The site on this target poses a mixed chemical problem. Greasy and aromatic side chains (Phe10, Ile12, Tyr67, Tyr69, Leu71 and Leu77) lie among charged ones, with acids at Asp14 and Glu34 and a base at Arg81. The strand around Tyr75 to Leu77 also offers its backbone for pairing. A binder has to cover the grease without leaving the charges unanswered.

The target was Cas2, a CRISPR-associated endoribonuclease from Thermovirga, shown here perhaps as a single domain. Cas2 proteins are best known for working with Cas1 when bacteria store fragments of foreign DNA.

Target sequence: MRNKKEINTFIIYDVGQKRVPKVHKVLCSYMFWEQNSVFSGNISKGMLKKILYKLDVIIDTKCDCVYCYSLRYPYTLQVERWGKYSTRYSEIVRL

The binder was an 86-residue miniprotein that met this site mainly with its strand 4 and helix 1.

Starting binder sequence: QRSSSEVDFRYRSNGKMAEYTIRSNGLEFLIRVEFVDGGLYLEVFHDNKLIIPLTVEDPEDMDERELRALMRVAAVLASRELRKLQ

Predicted complex (target, then binder):
Amino acid sequence: MRNKKEINTFIIYDVGQKRVPKVHKVLCSYMFWEQNSVFSGNISKGMLKKILYKLDVIIDTKCDCVYCYSLRYPYTLQVERWGKYSTRYSEIVRL
Amino acid sequence: QRSSSEVDFRYRSNGKMAEYTIRSNGLEFLIRVEFVDGGLYLEVFHDNKLIIPLTVEDPEDMDERELRALMRVAAVLASRELRKLQ
């Protein structure tokens, strides 16, 4: 589609075990399963929003996280965070 | 699945640098992480060879959950590069 910009995108989930099968099934419908909780695909922002909408019905925003990384230049990642985001390991962040 | 320590912390030095190992698809990678101006800089090694560098823009207060997710993405990217060498 000429007016759709596709971006090399990774989605990684960290969700409760009871919700994993449904999240995995949704992602498998749209993206390539790389390994573990990591999925990849060359997808548009519109498709990403559709995927995230479907995941939002499943995840528990109080304790689940979904991370979206966009690869913009070979080996440069931009991150978007969905669900609960926490800095409770602030000492780890001081890497 | 993850019971065998997919991502292992090796050490942390004064908030400047950290090292991790990750096992992914039978491969083991060493990942060095350091803070740079406005981001994180990562180097992913396999068999003591640098496979890829990786920059993460605007990483603000990253917690352990996000670091683990990043390590998994880094491993996937490094695996792709290794396949090109074959």

Every structure and every verdict on binding below was inferred by computation, and none was measured. In each round, substitutions were made in the parent sequence, meaning the best design so far.

## Round 1: R65G, L70E, V76E

All three residues sat on helix 1. The binder's Arg65 formed a salt bridge with target Asp14 and hydrogen-bonded to the backbone of Asp14 and Cys63. Leu70 packed against target Tyr69, and Val76 against Phe10, Glu34 and Gln35.

Together, R65G, L70E and V76E seemed to hurt, and the predicted loss was large. The parent sequence stayed as it was. The variant gave no reliable predicted pose, so its new contacts could not be read. Charge is a plausible reason: the set removed a positive partner for Asp14 and put an acid near Glu34.

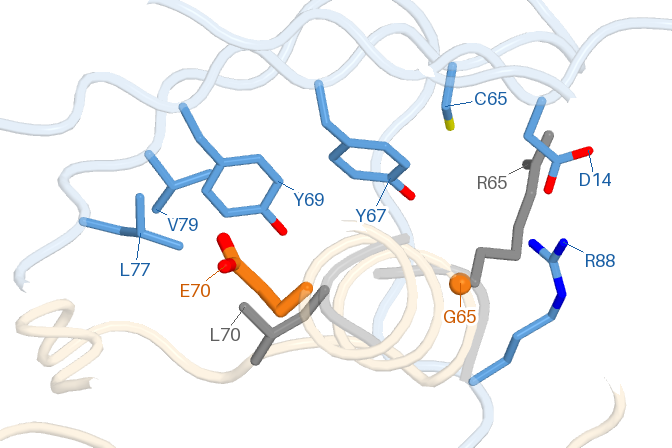
R65G and L70E on helix 1, with the variant laid onto the earlier pose, near target Asp14, Tyr67 and Tyr69 (old side chains gray, new ones orange, target residues blue). In every panel, a dashed line is a polar contact in that particular model; the discussion ignores those that don't recur across predictions.

## Round 2: G15Y, E57Y, L70W

Gly15, in a loop, only grazed target Arg94 and Leu95. Glu57, on strand 4, packed on Thr76 and paired backbone to backbone with Leu77. Leu70 again lay on Tyr69.

Our calculations indicated that G15Y, E57Y and L70W together disfavored complex formation with the target, so the parent was kept. Tyr15 found no lasting contact. Tyr57 kept its backbone pairing and touched Thr76 and Gln78, while Trp70 covered Tyr69 and Leu77. The predicted pose shifted, however, and the binder's Arg80 lost a hydrogen bond to target Ser40. The added bulk may have forced that shift, but no single substitution can be blamed.

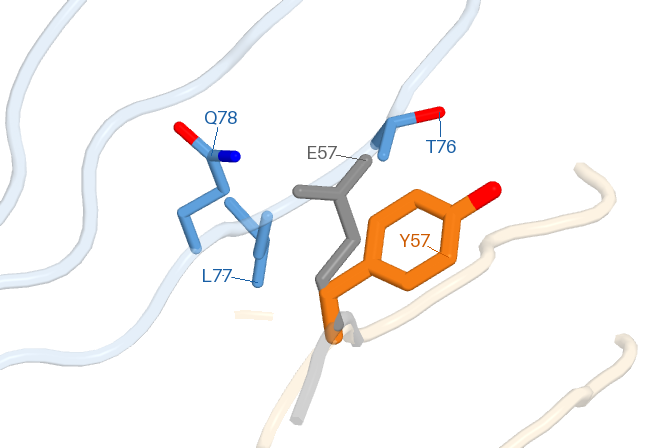
E57Y on strand 4, with the old binder laid onto the new pose, beside target Thr76, Leu77 and Gln78.

## Round 3: L54I

Leu54 sat on strand 4, packed on target Tyr75 and Leu77.

Change: L54I. Predicted effect on the binder's hold on the target: tighter. Ile54 became part of the parent sequence. Its contacts did not explain the gain, since it kept Leu77 but lost Tyr75. One possible reason is that isoleucine, branched close to the backbone, suits a strand better than leucine does.

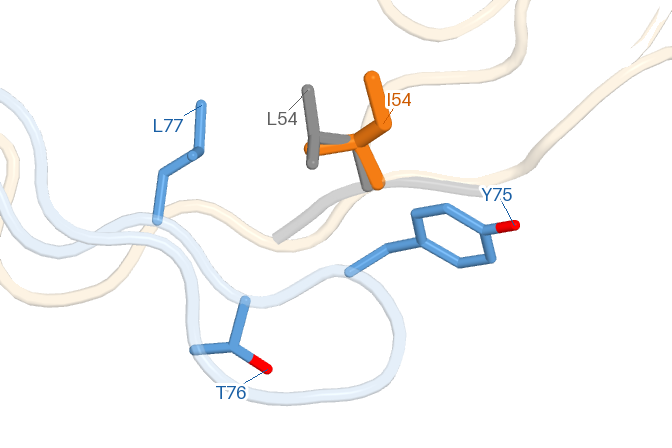
L54I on strand 4, beside target Tyr75, Thr76 and Leu77.

## Round 4: E57D, D63A, L67Y

In the new parent, Glu57 formed a salt bridge with target Arg72, packed on Thr76 and paired with the backbone of Leu77. Asp63, in a loop, and Leu67, on helix 1, both touched target Ile92.

Annotation for E57D, D63A and L67Y combined: affinity-reducing, by prediction. The parent was unchanged. Asp57 held its salt bridge and backbone pairing but no longer packed on Thr76. Ala63 made only slight contact with Glu91, and Tyr67 moved to Val93. Shorter side chains at 57 and 63 may simply have covered less of the target, though the three effects cannot be separated.

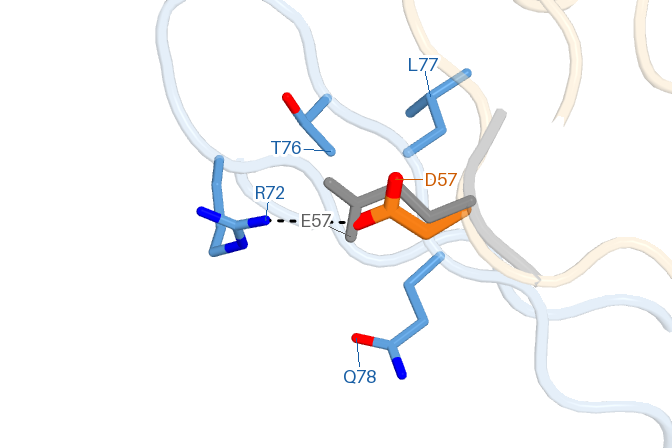
E57D on strand 4, beside target Arg72, Thr76, Leu77 and Gln78.

## Round 5: D61W, D63M, L77S

Two of these positions were in a loop: Asp61, which brushed target Thr87 and Tyr89, and Asp63, which packed on Ile92. The third, the binder's Leu77 on helix 1, packed on target Phe10 and Leu71.

As a variant of the parent, the design with D61W, D63M and L77S was predicted to be a far weaker binder of the target, and it was not carried forward. Trp61 reached Ile92, and Met63 touched Arg88, Glu91 and Ile92. Ser77 hardly met Phe10. The pose shifted, and Arg65 lost its hydrogen bonds to the backbone of Asp14 and Cys63. A likely contributor is that small, polar serine is a poor partner for Phe10 and Leu71.

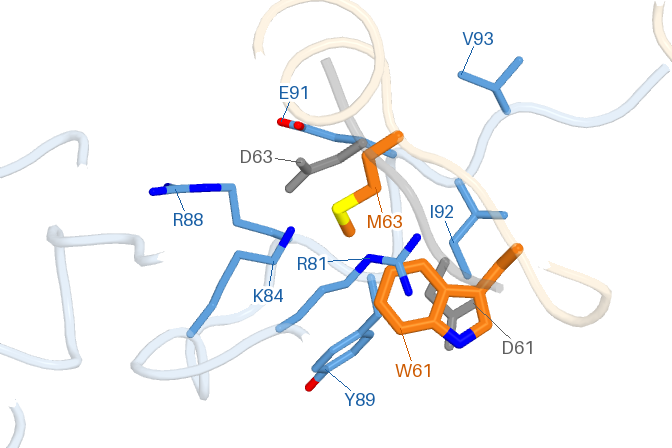
D61W and D63M in the loop, near target Arg88, Tyr89, Glu91 and Ile92.

## Round 6: F35K, D63S, K84A

Phe35, on strand 2, and Lys84, on helix 1, had no lasting contact with the target in this parent. Asp63 packed on target Ile92.

Carrying F35K, D63S and K84A, the binder was predicted to bind about like the parent, which stayed in place. Lys35 came near Arg94, a like charge. Ser63 made only glancing contacts, and Ala84 made none. The small change probably reflects how little these side chains had contributed.

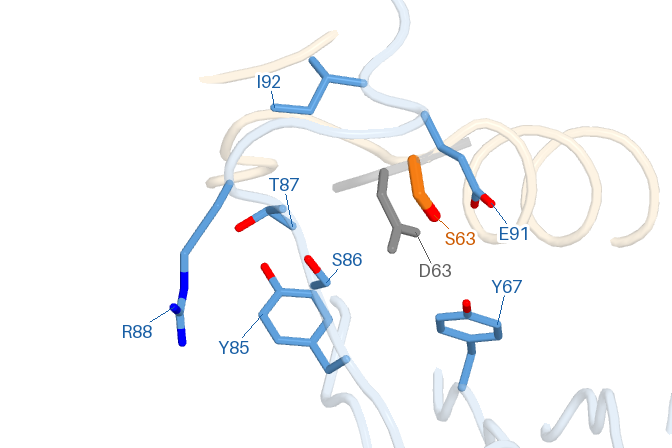
D63S in the loop, near target Tyr67, Ser86, Glu91 and Ile92.

## Round 7: I54V, L70H, R72Q

Ile54 packed on target Leu77. On helix 1, Leu70 had only light contact with Tyr69 and Leu77, and Arg72 lay against Val38.

The combination of I54V, L70H and R72Q seemed to help, according to the predictions, and all three joined the parent sequence. Val54 still packed on Leu77, and Gln72 on Val38. His70 hydrogen-bonded to Tyr69 through both its backbone and its side chain, and packed on Tyr69 and Val79. A side chain both polar and aromatic plausibly suits a tyrosine, but the round did not isolate His70's share.

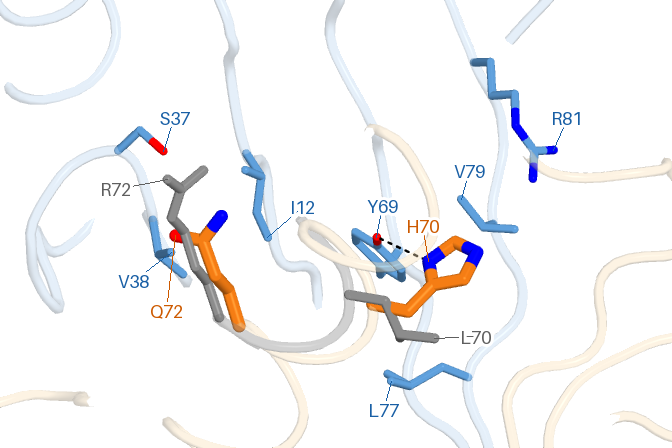
L70H and R72Q on helix 1, near target Val38, Tyr69, Leu77 and Val79.

## Round 8: E60D

Glu60, in a loop, made slight contact with target Arg81 and Arg88.

Our calculations indicated that E60D was about neutral toward complex formation with the target. The parent was retained. Asp60 had no lasting contact, presumably because its side chain is shorter, and little had been there to lose.

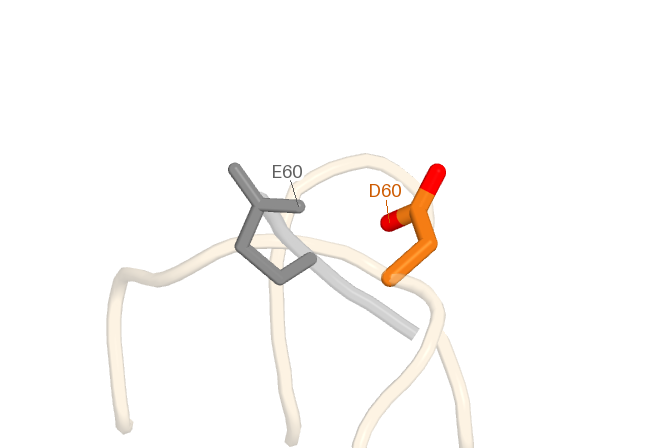
E60D in the loop, with the old binder laid onto the new pose; no target residue is close enough to be drawn.

## Round 9: S3N, D61E, V76I

Ser3 and Asp61, both in loops, had no steady target contact. Val76, on helix 1, packed on target Glu34 and Gln35.

Change: S3N, D61E and V76I. Predicted effect on the binder's hold on the target: neither clearly tighter nor looser. None was kept. Asn3 and Glu61 still touched nothing lasting, while Ile76 added Val38 to its contacts. Arg65 lost its hydrogen bonds to the backbone of Asp14 and Cys63, which may have offset the extra greasy contact.

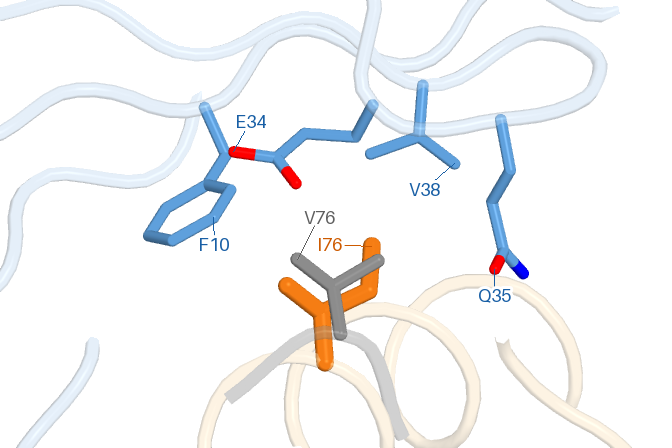
V76I on helix 1, beside target Phe10, Glu34, Gln35 and Val38.

## Round 10: V56M, E60S, E81M

Val56, on strand 4, packed on target Leu77. Glu60 grazed Arg81 and Arg88. Glu81, on helix 1, hydrogen-bonded to Tyr75 and packed on it.

Annotation for V56M, E60S and E81M together: affinity-reducing, as predicted. The parent stood. Met56 touched Tyr69 and Leu77, and Ser60 hydrogen-bonded to Arg81. Met81 still packed on Tyr75 but, lacking a polar group suited to the job, lost the hydrogen bond. That loss may have mattered, although the binder's Val54 and Val73 also came away from Leu77.

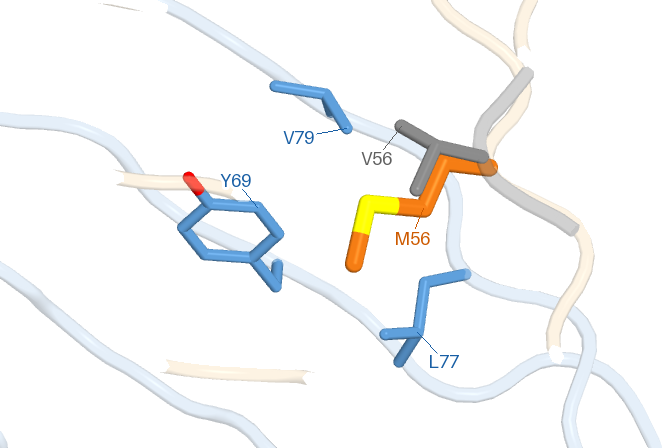
V56M on strand 4, beside target Tyr69, Leu77 and Val79.

## Round 11: R65M, E66Q, L77I

All three were on helix 1. Arg65 had its salt bridge with target Asp14 and its hydrogen bonds to the backbone of Asp14 and Cys63. Glu66 packed on Tyr67 and formed a salt bridge with Arg81. The binder's Leu77 packed on Phe10 and Leu71.

As a variant of the parent, the design with R65M, E66Q and L77I was predicted to be an about equally effective binder, so nothing changed. Met65 scarcely touched Asp14. Gln66 replaced the salt bridge with a hydrogen bond to Arg81. Ile77 kept Phe10 and Leu71 and added Tyr75 and Leu77. Its wider greasy contact may have compensated for the lost charge pairs.

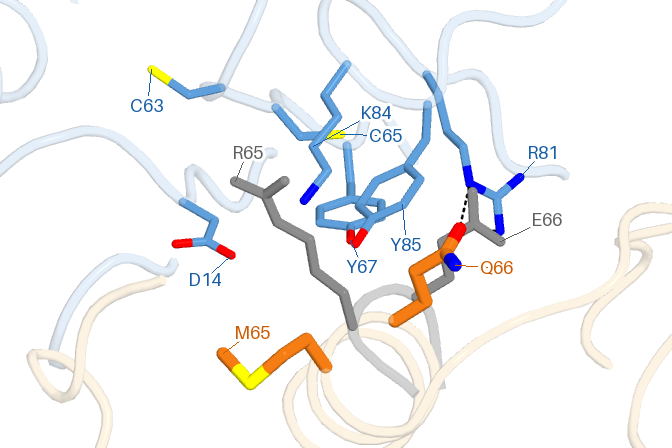
R65M and E66Q on helix 1, near target Asp14, Cys63, Tyr67 and Arg81.

## Round 12: D8S

Asp8 lay in a loop, without lasting target contact.

Carrying D8S, the binder was predicted to bind about like the parent, which was kept. Ser8 also touched nothing. Elsewhere, Glu60 gained a salt bridge with target Arg81, with no clear benefit. A residue this remote from the target probably has little direct say.

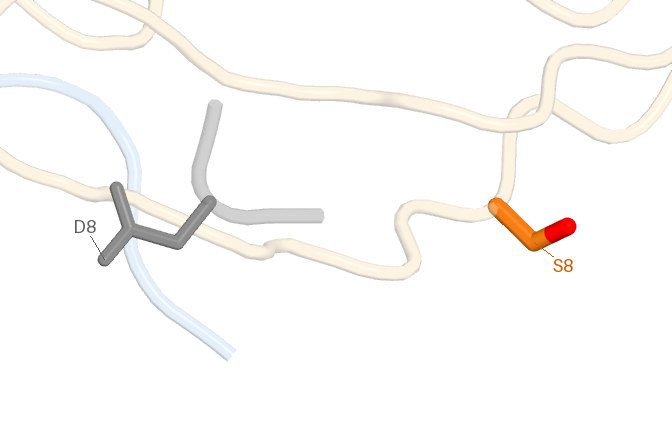
D8S in the loop, with the old binder laid onto the new pose; no target residue is close enough to be drawn.

## Round 13: E57L, E66D, V73N

Glu57 formed a salt bridge with target Arg72, packed on Thr76 and Gln78, and paired with the backbone of Leu77. Glu66 held Arg81 and packed on Tyr67. Val73, on helix 1, packed on Phe10, Ile12, Tyr69 and Leu77.

The E57L, E66D and V73N set seemed to hurt, with a large predicted loss, and was dropped. No trustworthy pose emerged, so the new contacts are unknown. Polar asparagine among those greasy and aromatic residues is one plausible cause, but the other two substitutions may have shared in it.

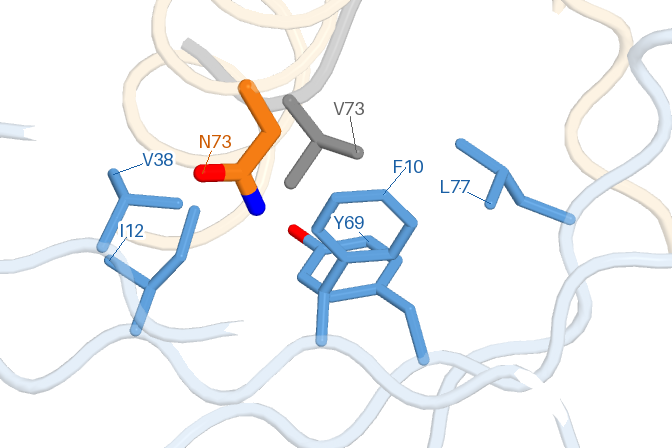
V73N on helix 1, with the variant laid onto the earlier pose, near target Phe10, Ile12, Tyr69 and Leu77.

## Round 14: Q72S

Gln72, on helix 1, packed on target Val38.

Our calculations indicated that Q72S was close to neutral toward complex formation with the target, and Gln72 remained. The smaller Ser72 made only faint contact with Ile12 and Val38, which suggests that the packing on Val38 had been worth little.

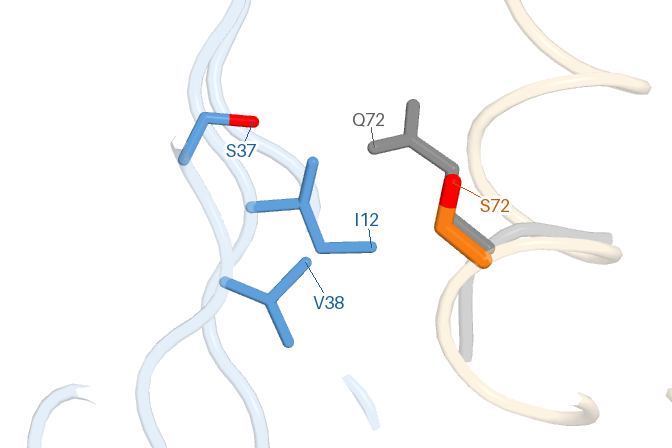
Q72S on helix 1, beside target Ile12, Ser37 and Val38.

## Round 15: S3N, A69M, V76I

Ser3 had no steady target contact. On helix 1, Ala69 packed on target Ile12 and Tyr67, and Val76 on Glu34 and Gln35.

Change: S3N, A69M and V76I. Predicted effect on the binder's hold on the target: tighter. All three entered the parent sequence. Asn3 still touched nothing lasting. Met69 packed on Ile12, Asp14 and Tyr67, and Ile76 on Phe10 and Glu34. Since S3N and V76I had been about neutral alongside D61E in round 9, the longer greasy side chain at 69 is a likely source of the gain, though not a proven one.

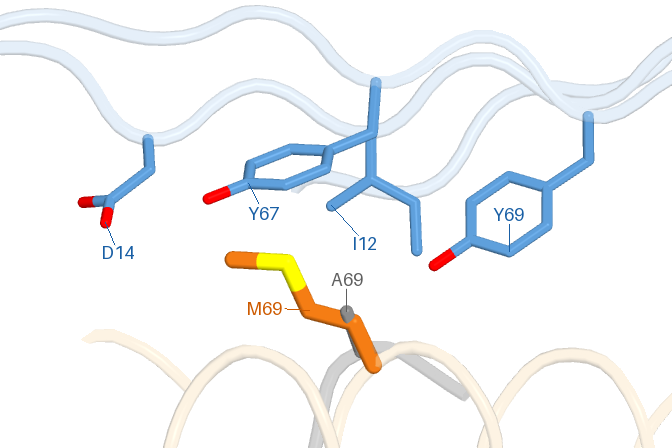
A69M on helix 1, beside target Ile12, Asp14, Tyr67 and Tyr69.

## Round 16: E57Y, M69L, I76L

Glu57 packed on target Thr76 and Gln78 and paired with the backbone of Leu77 and Val79. Met69 and Ile76 had the contacts just described.

Annotation for E57Y, M69L and I76L combined: roughly affinity-neutral, by prediction. The parent held. Tyr57 and Leu76 kept the contacts of the residues they replaced, and Leu69 lost only Asp14. Exchanging one greasy side chain for another of similar size probably changed little at 69 and 76.

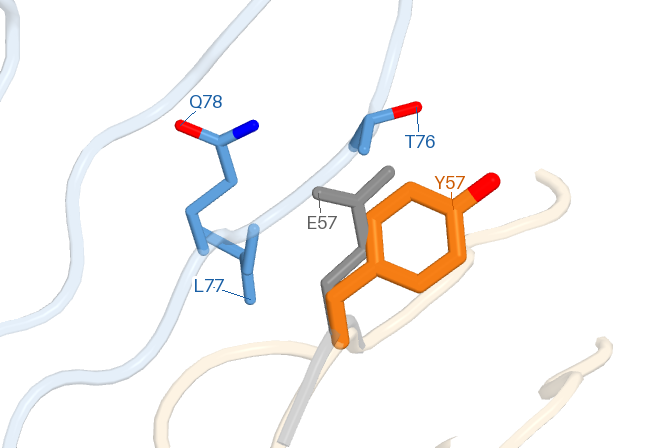
E57Y on strand 4, beside target Thr76, Leu77 and Gln78.

## Round 17: Y11F, V56G, D61E

Tyr11, in a loop, had no steady target contact. Val56, on strand 4, lightly touched target Leu77 and Val79, and Asp61 lightly touched Arg81.

As a variant of the parent, the design with Y11F, V56G and D61E was predicted to be a far weaker binder of the target, and the parent survived. Phe11 and Glu61 made no steady contact, and Gly56 barely met Leu77. The pose shifted, and Glu57 lost its backbone pairing with Leu77. Glycine's flexibility may have loosened strand 4, though the substitutions were not tested apart.

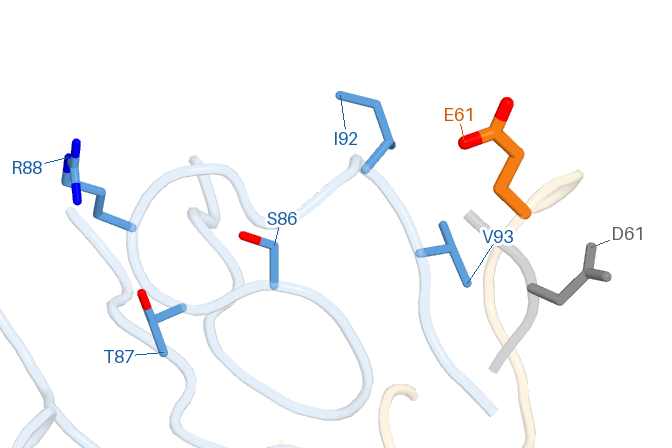
D61E in the loop, near target Ser86, Thr87, Arg88, Ile92 and Val93.

## Round 18: Y11R, D61E, M62I

Tyr11 had no steady contact. Asp61 and Met62, neighbors in a loop, each brushed target Arg81.

Carrying Y11R, D61E and M62I, the binder was predicted to bind about like the parent, which was therefore left alone. Arg11 skimmed Val93, Arg94 and Leu95. Glu61 packed on Ile92 and formed a salt bridge with Arg94, and Ile62 paired backbone to backbone with Val93. The contacts do not explain why these additions brought no predicted gain.

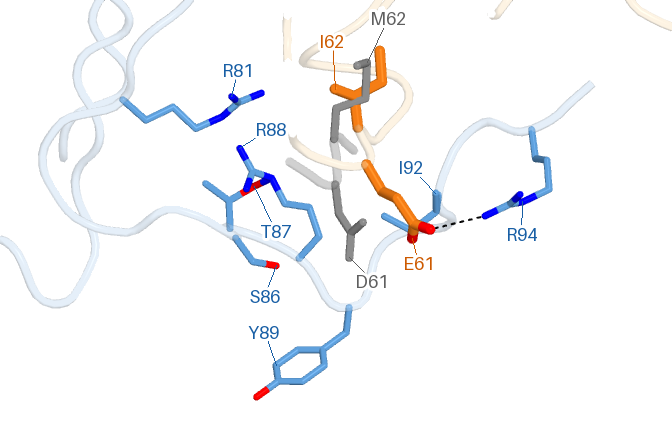
D61E and M62I in the loop, near target Arg81, Ile92 and Arg94.

## The design that remained

The best design was the parent set in round 15. It differed from the start by S3N, L54V, A69M, L70H, R72Q and V76I, and was predicted to bind far better.

Final binder sequence: QRNSSEVDFRYRSNGKMAEYTIRSNGLEFLIRVEFVDGGLYLEVFHDNKLIIPVTVEDPEDMDERELRMHMQVAAILASRELRKLQ

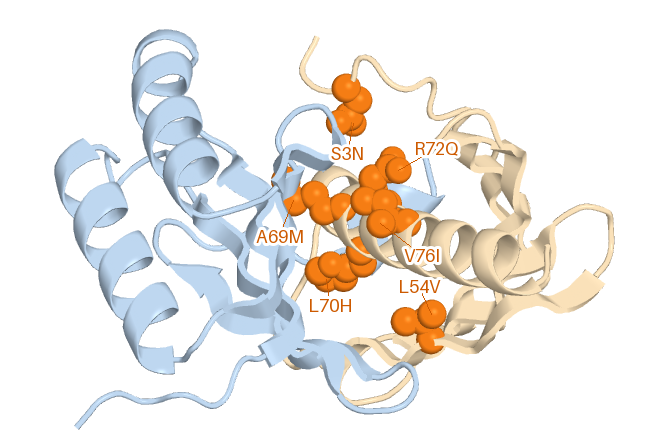
The whole final complex, target pale blue and binder pale orange, with the side chains that differ from the start shown as orange spheres.

## What this target wants from a binder

The predictions favor a greasy face on helix 1. Positions 69, 73, 76 and 77 meet Phe10, Ile12, Tyr67, Tyr69, Leu71 and Leu77 of the target. Methionine or leucine served at 69, valine, isoleucine or leucine at 76, and leucine or isoleucine at 77. Polar or acidic replacements at 73, 76 and 77 appeared only in sets that lost heavily, so they are best avoided, though none was tested alone. At 70, histidine came with a gain, while glutamate and tryptophan came with losses, always in company.

Strand 4 should keep its backbone pairing with Tyr75 and Leu77. A branched side chain suits position 54: isoleucine helped by itself, and valine arrived within a winning set. Valine is the safer choice at 56, where both methionine and glycine accompanied losses. Position 57 is less clear, since tyrosine appeared once in a losing set and once in a neutral one.

Around the grease, charge should be matched to charge. Glu66 can answer Arg81, Arg80 can answer Glu34, and Glu81 can hydrogen-bond to Tyr75. Arg65 can answer Asp14, yet methionine there was tolerated in one set, so that bond may not be essential. Positions 3, 8, 60, 61 and 72 seem forgiving, and extra contacts at the rim are no promise of tighter predicted binding.